# Shaping a nanobody for a helical site on a Leptospira protein

How does a binder cover a surface where greasy side chains sit among charged ones? It has to shield the first kind from water without leaving the second buried and unpaired. That was the problem posed by a largely helical site on our target, a hemerythrin-like domain-containing protein from Leptospira.

The target sequence: MNIEFYKIQYAEIQKLLNDIEKRLLGEISEDMDELLHELASFSARLKLHLNLEENWIYPEIKNLQLENNLSLAEGFKSRTVDLKNSFKNYYFNWLLPSSILRNESQFREETEKLIFNLRNRIRKEESEVYVLF

The starting nanobody (VHH): QWQLVESGGGLVQAGGSLRLSCTASGFPVSLHITGWYRQTAGNEREWVAFIDDDGDIFYADSVKGRFTISRDNAKNTVYLQMNSLKPEDTAVYYCAAIVWQRRGRKFYDIYWGQGTPVTVSS

The predicted pose of the binder on its target:
């Protein structure tokens, strides 16, 4: 297992989150196509990362010789499922440019909450799970 | 050139079923996010169900358990099986495809069908 590979993927996701966050500070309507493509790129990378974690990290947590390895593994899986569900609802809610343009305040709020929650998850996973590898 | 053609809408009694079809021409549905929106009078279009290019399926909460989306790649067609229909499902149903067109910078287009009306009477 090369845990640095997964850390690099999160660093790439963080770069996309920074780009999206900067765009929220400006006028959303000016670069709508770019915003939507950045969201799609972020979606594709996050989906790939979470699938790789589920297929490769989750089984390795269960193989650790720790008293709490099964509890840790199930917590990790539960949080991954929750993130997948909340993100896909977010993505399809905001897929139409007209939905964003008619509801800019709500879009900014939901996007900021998503970014905040994802950054917190990245920090938690790197400090509590990735350190075990 | 790139077209989506819906069919299967109509009038149905509450509790009934309808099957919508969306046939694409000019591009393969298997390579794009394809699915369904619906629109009621005076409201924005709302998403209903989608299949992405990896084959993952997504449903809006209001239709989970009642609607089933599927894809037939050989016919280049996406289906929406609508069961246990309610008057609240009355809408014009639009097929949509998210098509990535790369030109140095990143962008995409959404292709729409003309819509197929569904009326669910009580």
């Amino acid at each position: 297992m090369n845990i640095e590979f997964y850390k690099i993927q999160y660093a790439e996701i963080q770069k996309l989150l920074n780009d999206i966050e900067k765009r929220l500070l400006g006028e959303i309507s000016e670069d709508m196509d770019e915003l939507l493509h950045e969201l799609a790129s972020f979606s594709a990378r996050l989906k790939l990362h979470l699938n790789l974690e589920e297929n490769w990290i989750y089984p390795e947590i269960k193989n650790l010789q720790l008293e709490n390895n099964l509890s840790l593994a199930e917590g990790f899986k539960s949080r991954t499922v929750d993130l997948k569900n909340s993100f896909k609802n977010y993505y399809f809610n905001w897929l139409l440019p007209s939905s964003i343009l008619r509801n800019e305040s709500q879009f900014r709020e939901e996007t900021e909450k998503l970014i905040f929650n994802l950054r917190n998850r990245i920090r938690k996973e790197e400090s509590e799970v990735y350190v075990l590898f | 050139q790139w077209q989506l053609v819906e069919s299967g809408g109509g009038l149905v009694q509450a509790g009934g079923s309808l099957r919508l079809s969306c046939t694409a021409s000019g591009f393969p549905v298997s390579l794009h996010i394809t699915g369904w929106y619906r629109q009621t009078a005076g409201n924005e279009r709302e998403w209903v169900a989608f299949i992405d290019d990896d084959g993952d399926i997504f449903y809006a909460d209001s239709v989970k358990g009642r609607f089933t989306i599927s894809r037939d790649n050989a016919k280049n067609t996406v289906y929406l099986q609508m069961n246990s229909l309610k008057p609240e499902d009355t809408a014009v149903y639009y097929c949509a495809a998210i098509v990535w067109q790369r030109r140095g910078r990143k962008f995409y287009d959404i292709y729409w069908g003309q819509g197929t009306p569904v009326t669910v009477s009580s």

Every structure and outcome here was computed, and none was checked by experiment. Numbering runs sequentially along each chain and follows no antibody scheme. Each variant was built from, and compared with, the best design up to that point, which I will call the parent.

## D52N and W100Y

We began with D52N in CDR2 and W100Y in CDR3, and the modelled interface deteriorated. In the parent, D52 formed a salt bridge with target K47, while W100 rested against target A40. The variant could not be placed reliably, so although losing the charge was a plausible cost, neither substitution could be blamed alone.

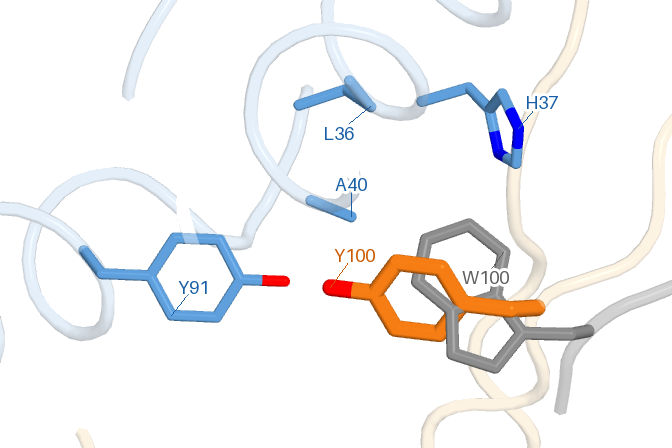
W100Y laid onto the parent's pose, with the old side chain in gray, the new in orange, and target L36, H37, A40 and Y91 in blue. The close-ups each come from a single predicted structure, whose polar contacts are dashed; the description keeps to bonds found in a majority of the models.

## F50W

With F50W in CDR2, the modelled interface also deteriorated. The binder's phenylalanine had lain against target F92, ring meeting ring. No dependable pose emerged for tryptophan, so I can only suggest that its larger ring system did not fit that space.

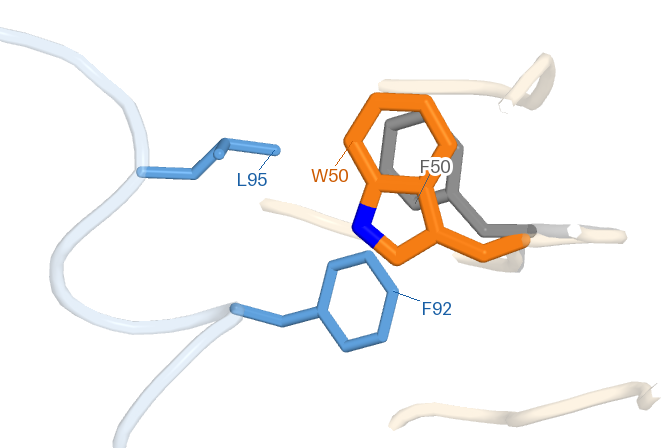
F50W superimposed on the parent's pose, beside target F92 and L95.

## F58R

Elsewhere in CDR2, F58R made the modelled interface worse. F58 had packed against target K88 and F92, and the arginine variant found no convincing orientation. It probably suffered both from giving up a ring and from bringing positive charge toward a lysine.

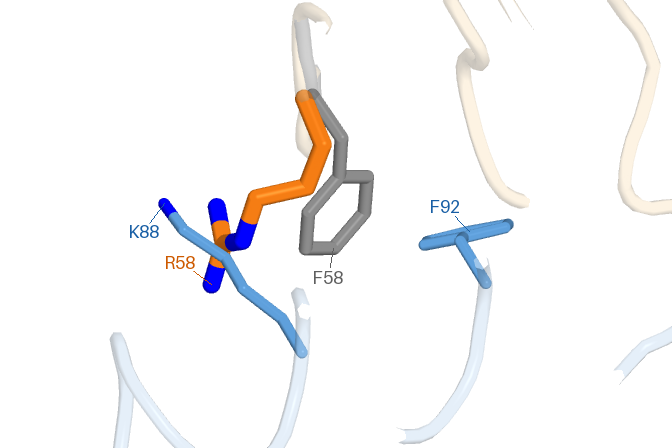
F58R laid onto the parent's pose, with target K88 and F92.

## F50K and W100Y

Pairing F50K with W100Y brought a deterioration in the modelled interface. The original residues had touched target F92 and A40 respectively, but their replacements could not be located with confidence. A charged lysine would be a poor exchange for a ring in a nonpolar contact, though this pair did not isolate that effect.

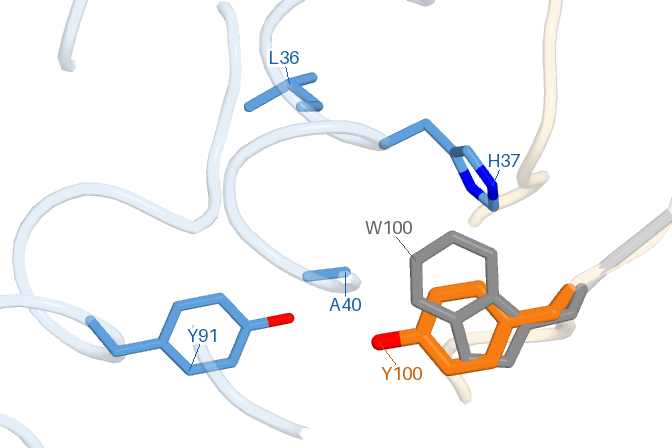
W100Y from this variant on the parent's pose, near target L36, H37, A40 and Y91.

## W100V

The single substitution W100V improved the modelled interface greatly. Valine still packed against target A40, and the binder's framework residue W47 gained a contact with target K88. My reading is that tryptophan was bulkier than this spot needed, and a compact side chain let the nanobody settle better against the helices. This variant became the parent.

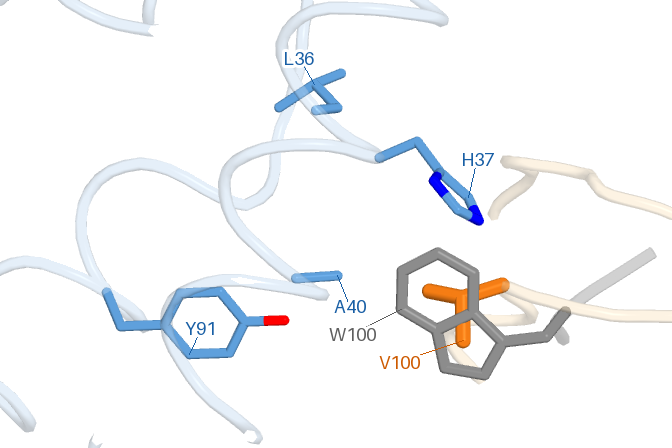
W100V among target L36, H37, A40 and Y91.

## D52E and D54W

When D52E and D54W entered CDR2 together, the modelled interface deteriorated sharply. Both aspartates had formed salt bridges with target K47. Glutamate preserved its bridge, but tryptophan only grazed the lysine, and binder W47 lost its contact with target K88. Removing the charge at 54 was a likely cost, although the longer acid at 52 may have contributed.

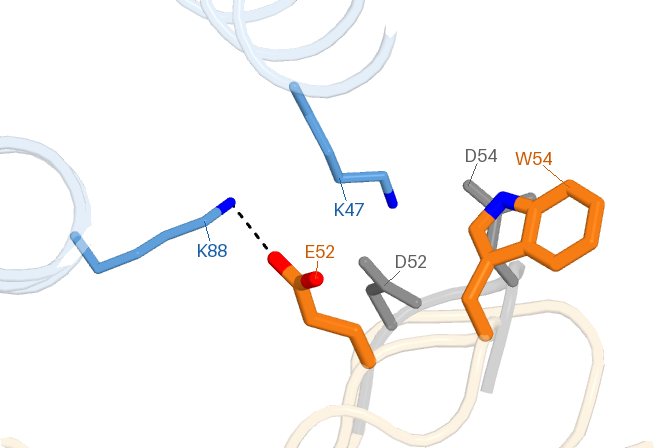
D52E and D54W with target K47 and K88.

## F50L

F50L caused a large deterioration in the modelled interface. Leucine still met target F92, and binder F107 even gained contacts with target H37 and A40. However, binder D56 lost its salt bridge to target K47, and binder W47 parted from target K88. The shape of the phenylalanine apparently mattered for positioning its neighbours, beyond simply being hydrophobic.

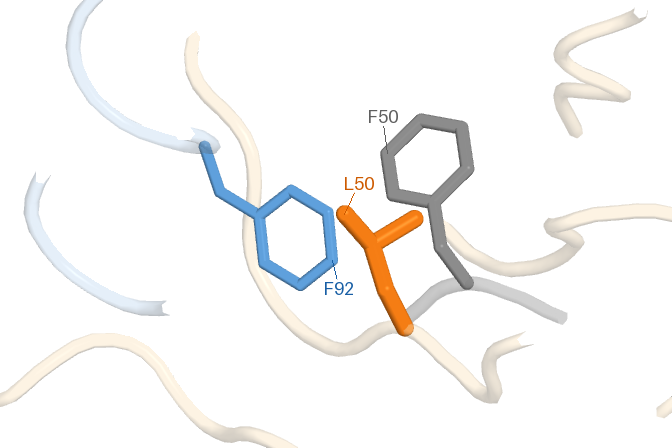
F50L next to target F92.

## D56Y and F58K

With D56Y and F58K in CDR2, the modelled interface became far worse. D56 had both packed and paired its charge with target K47, while F58 had covered target K88 and F92. No trustworthy pose remained. Removing an acid and adding a base near those lysines presumably turned attraction toward repulsion.

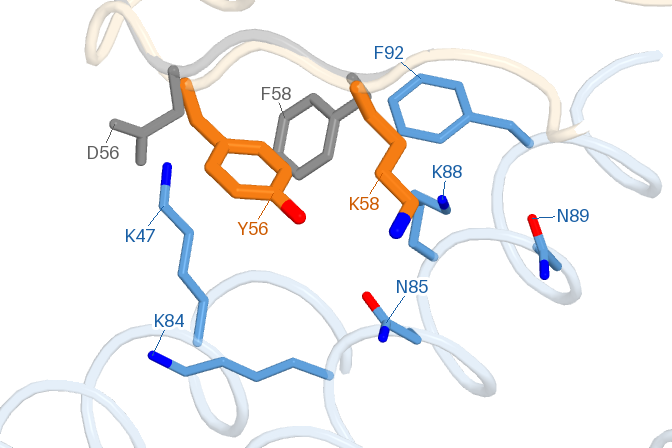
D56Y and F58K overlaid on the parent's pose, with target K47, K84, N85, K88, N89 and F92.

## Y108F

Y108F removed a hydroxyl group from CDR3, and the modelled interface deteriorated severely. The tyrosine had leaned on target L36 and hydrogen-bonded to the backbone of target L95. Phenylalanine kept the ring, yet the variant had no reliable placement. That pointed to the hydrogen bond as an anchor for the loop.

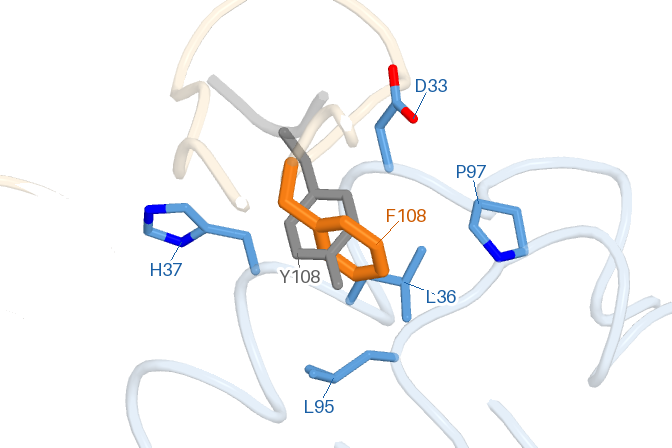
Y108F set onto the parent's pose, amid target D33, L36, H37, L95 and P97.

## D56W

The modelled interface deteriorated with D56W. In place of aspartate's salt bridge to target K47, tryptophan packed against target K84. Binder I33 gained packing with target F92, while binder W47 lost it with target K88. The new contacts seemingly did not repay the missing charge pair.

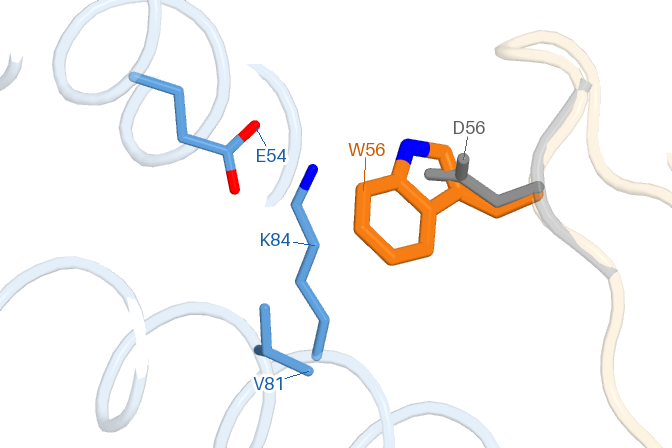
D56W with the parent laid onto the new pose, showing target E54, V81 and K84.

## D56Q

At the same position, D56Q led to a steep deterioration of the modelled interface. Glutamine merely brushed target K47 and K88, and binder W47 again lost its packing on target K88. Since a polar but neutral side chain could not stand in for aspartate, the negative charge itself probably mattered.

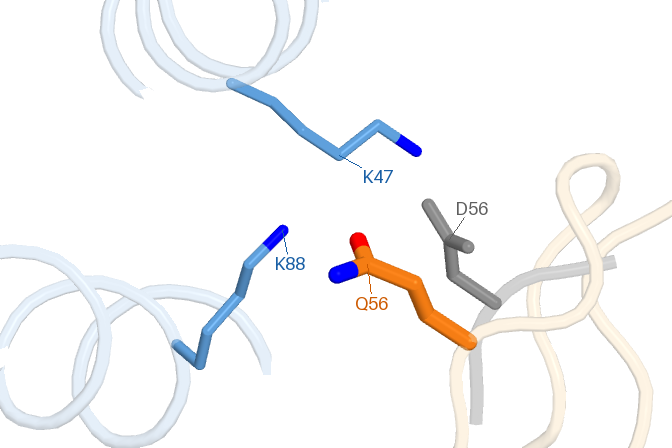
D56Q alongside target K47 and K88.

## I33T

In CDR1, I33T improved the modelled interface. In this parent, isoleucine only skimmed target Y91 and F92, and threonine likewise made little contact with F92. Elsewhere, the backbone of binder Q101 gained a hydrogen bond to target H37. The local contacts did not explain the improvement, which may have been indirect. T33 was carried forward with V100.

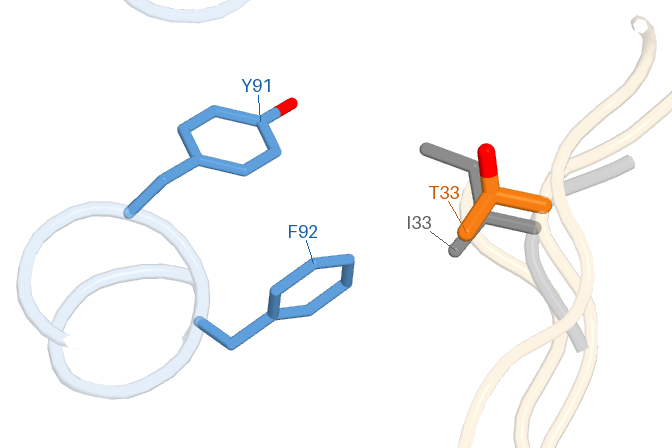
I33T near target Y91 and F92.

## I98H and V100T

Together, I98H and V100T in CDR3 gave an improved modelled interface. Histidine retained isoleucine's packing on target L95. Valine had packed against target H37 and A40, whereas threonine kept the A40 contact and engaged H37 through a backbone hydrogen bond.

The neighbours adjusted too. Binder T33 now packed on target F92, and binder F107 on target D33 and E34, while binder Q101 and K106 gave up their contacts with target H37. The loop may have seated better, but the credit belonged to the pair, and both passed into the new parent.

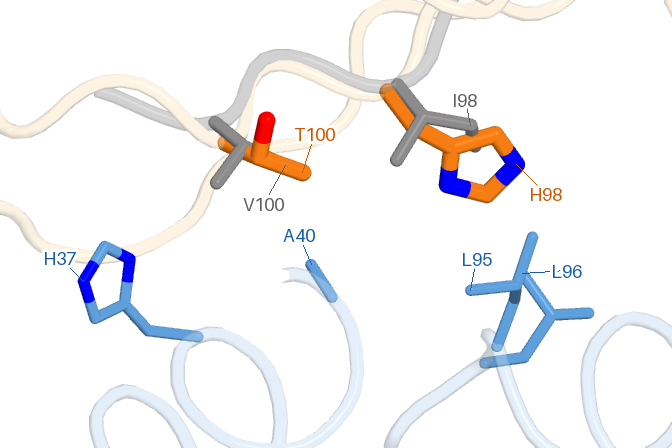
V100T and I98H with target H37, A40, L95 and L96.

## F58N and I110M

Combining F58N in CDR2 with I110M in CDR3 left the modelled interface much worse. F58 had lain against target K88 and F92, and I110 against target L96; the variant's pose was too uncertain to read. This matched the other replacements of F58, although methionine may have added its own cost.

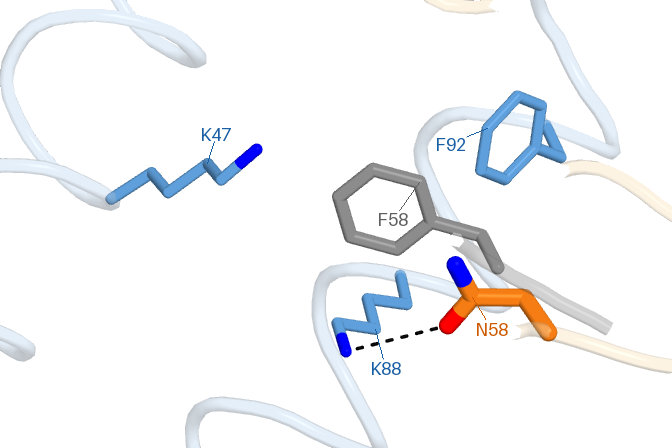
F58N beside target K47, F92 and K88.

## D52W

With D52W, the modelled interface deteriorated. Tryptophan traded the salt bridge for broad packing on target K47, F87, Y91 and F92, and other contacts appeared, including a hydrogen bond from binder D56 to target N51. But binder W47 and T100 lost their hydrogen bonds to target N93 and H37 respectively, and binder H98 came away from target L95. The added bulk seemed to disturb more than it supplied.

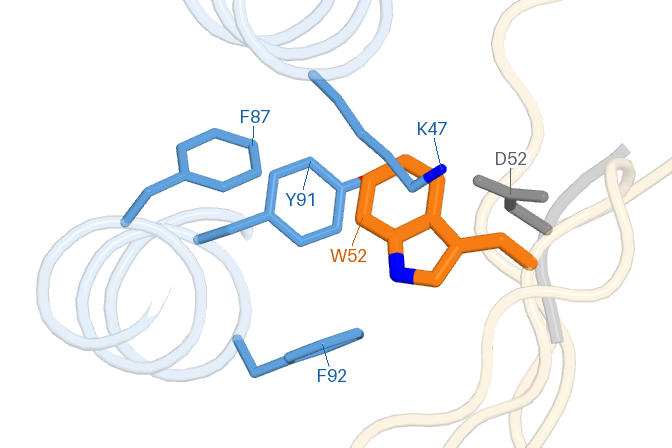
D52W among target K47, F87, Y91 and F92.

## L31S

L31S in CDR1 left the modelled interface essentially unchanged. Neither leucine nor serine made any lasting contact with the target, which probably explained the indifference. The parent kept its leucine.

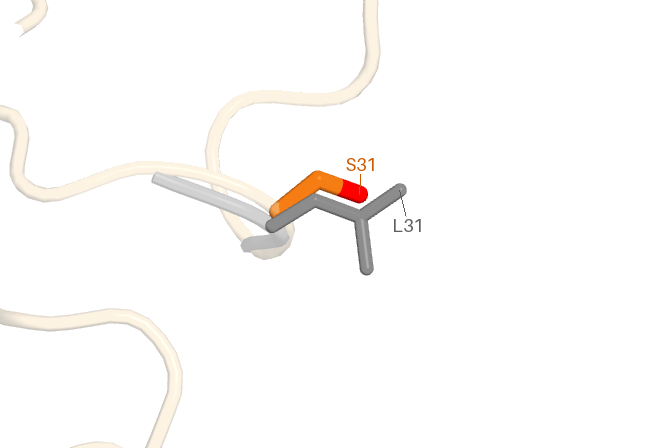
L31S, with no target residue near enough to be drawn.

## I33T, I98H and W100T together

The best design overall was the one that emerged from the I98H and V100T variant. It differed from the start by I33T, I98H and W100T, and its modelled interface was greatly improved and confidently predicted.

Its sequence: QWQLVESGGGLVQAGGSLRLSCTASGFPVSLHTTGWYRQTAGNEREWVAFIDDDGDIFYADSVKGRFTISRDNAKNTVYLQMNSLKPEDTAVYYCAAHVTQRRGRKFYDIYWGQGTPVTVSS

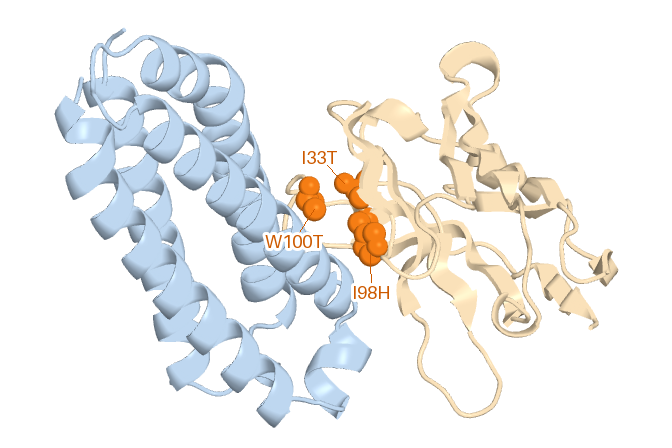
The whole final complex, with the target in pale blue, the binder in pale orange, and side chains that differ from the start as orange spheres.

So what did this target want from a binder? The predictions favored aromatic rings around target F92 and K88, supplied by binder W47, F50 and F58, with phenylalanine preferred over every alternative tried at 50 and 58. Beside them, they favored aspartates at binder positions 52, 54 and 56 to answer the charge of target K47.

In CDR3, they favored tyrosine at 108, whose hydroxyl could reach the backbone of target L95, and a compact side chain at 100 against target A40, best as threonine accompanied by H98. In CDR1, threonine was preferred to isoleucine at 33. Binder Y37, I110 and W112 covered target L96 in the model, though none was varied alone.

The predictions argued against tryptophan at binder position 50 or 100, against positive charge facing the target's lysines, and against exchanging the CDR2 acids for neutral side chains, even large ones that touched more of the target.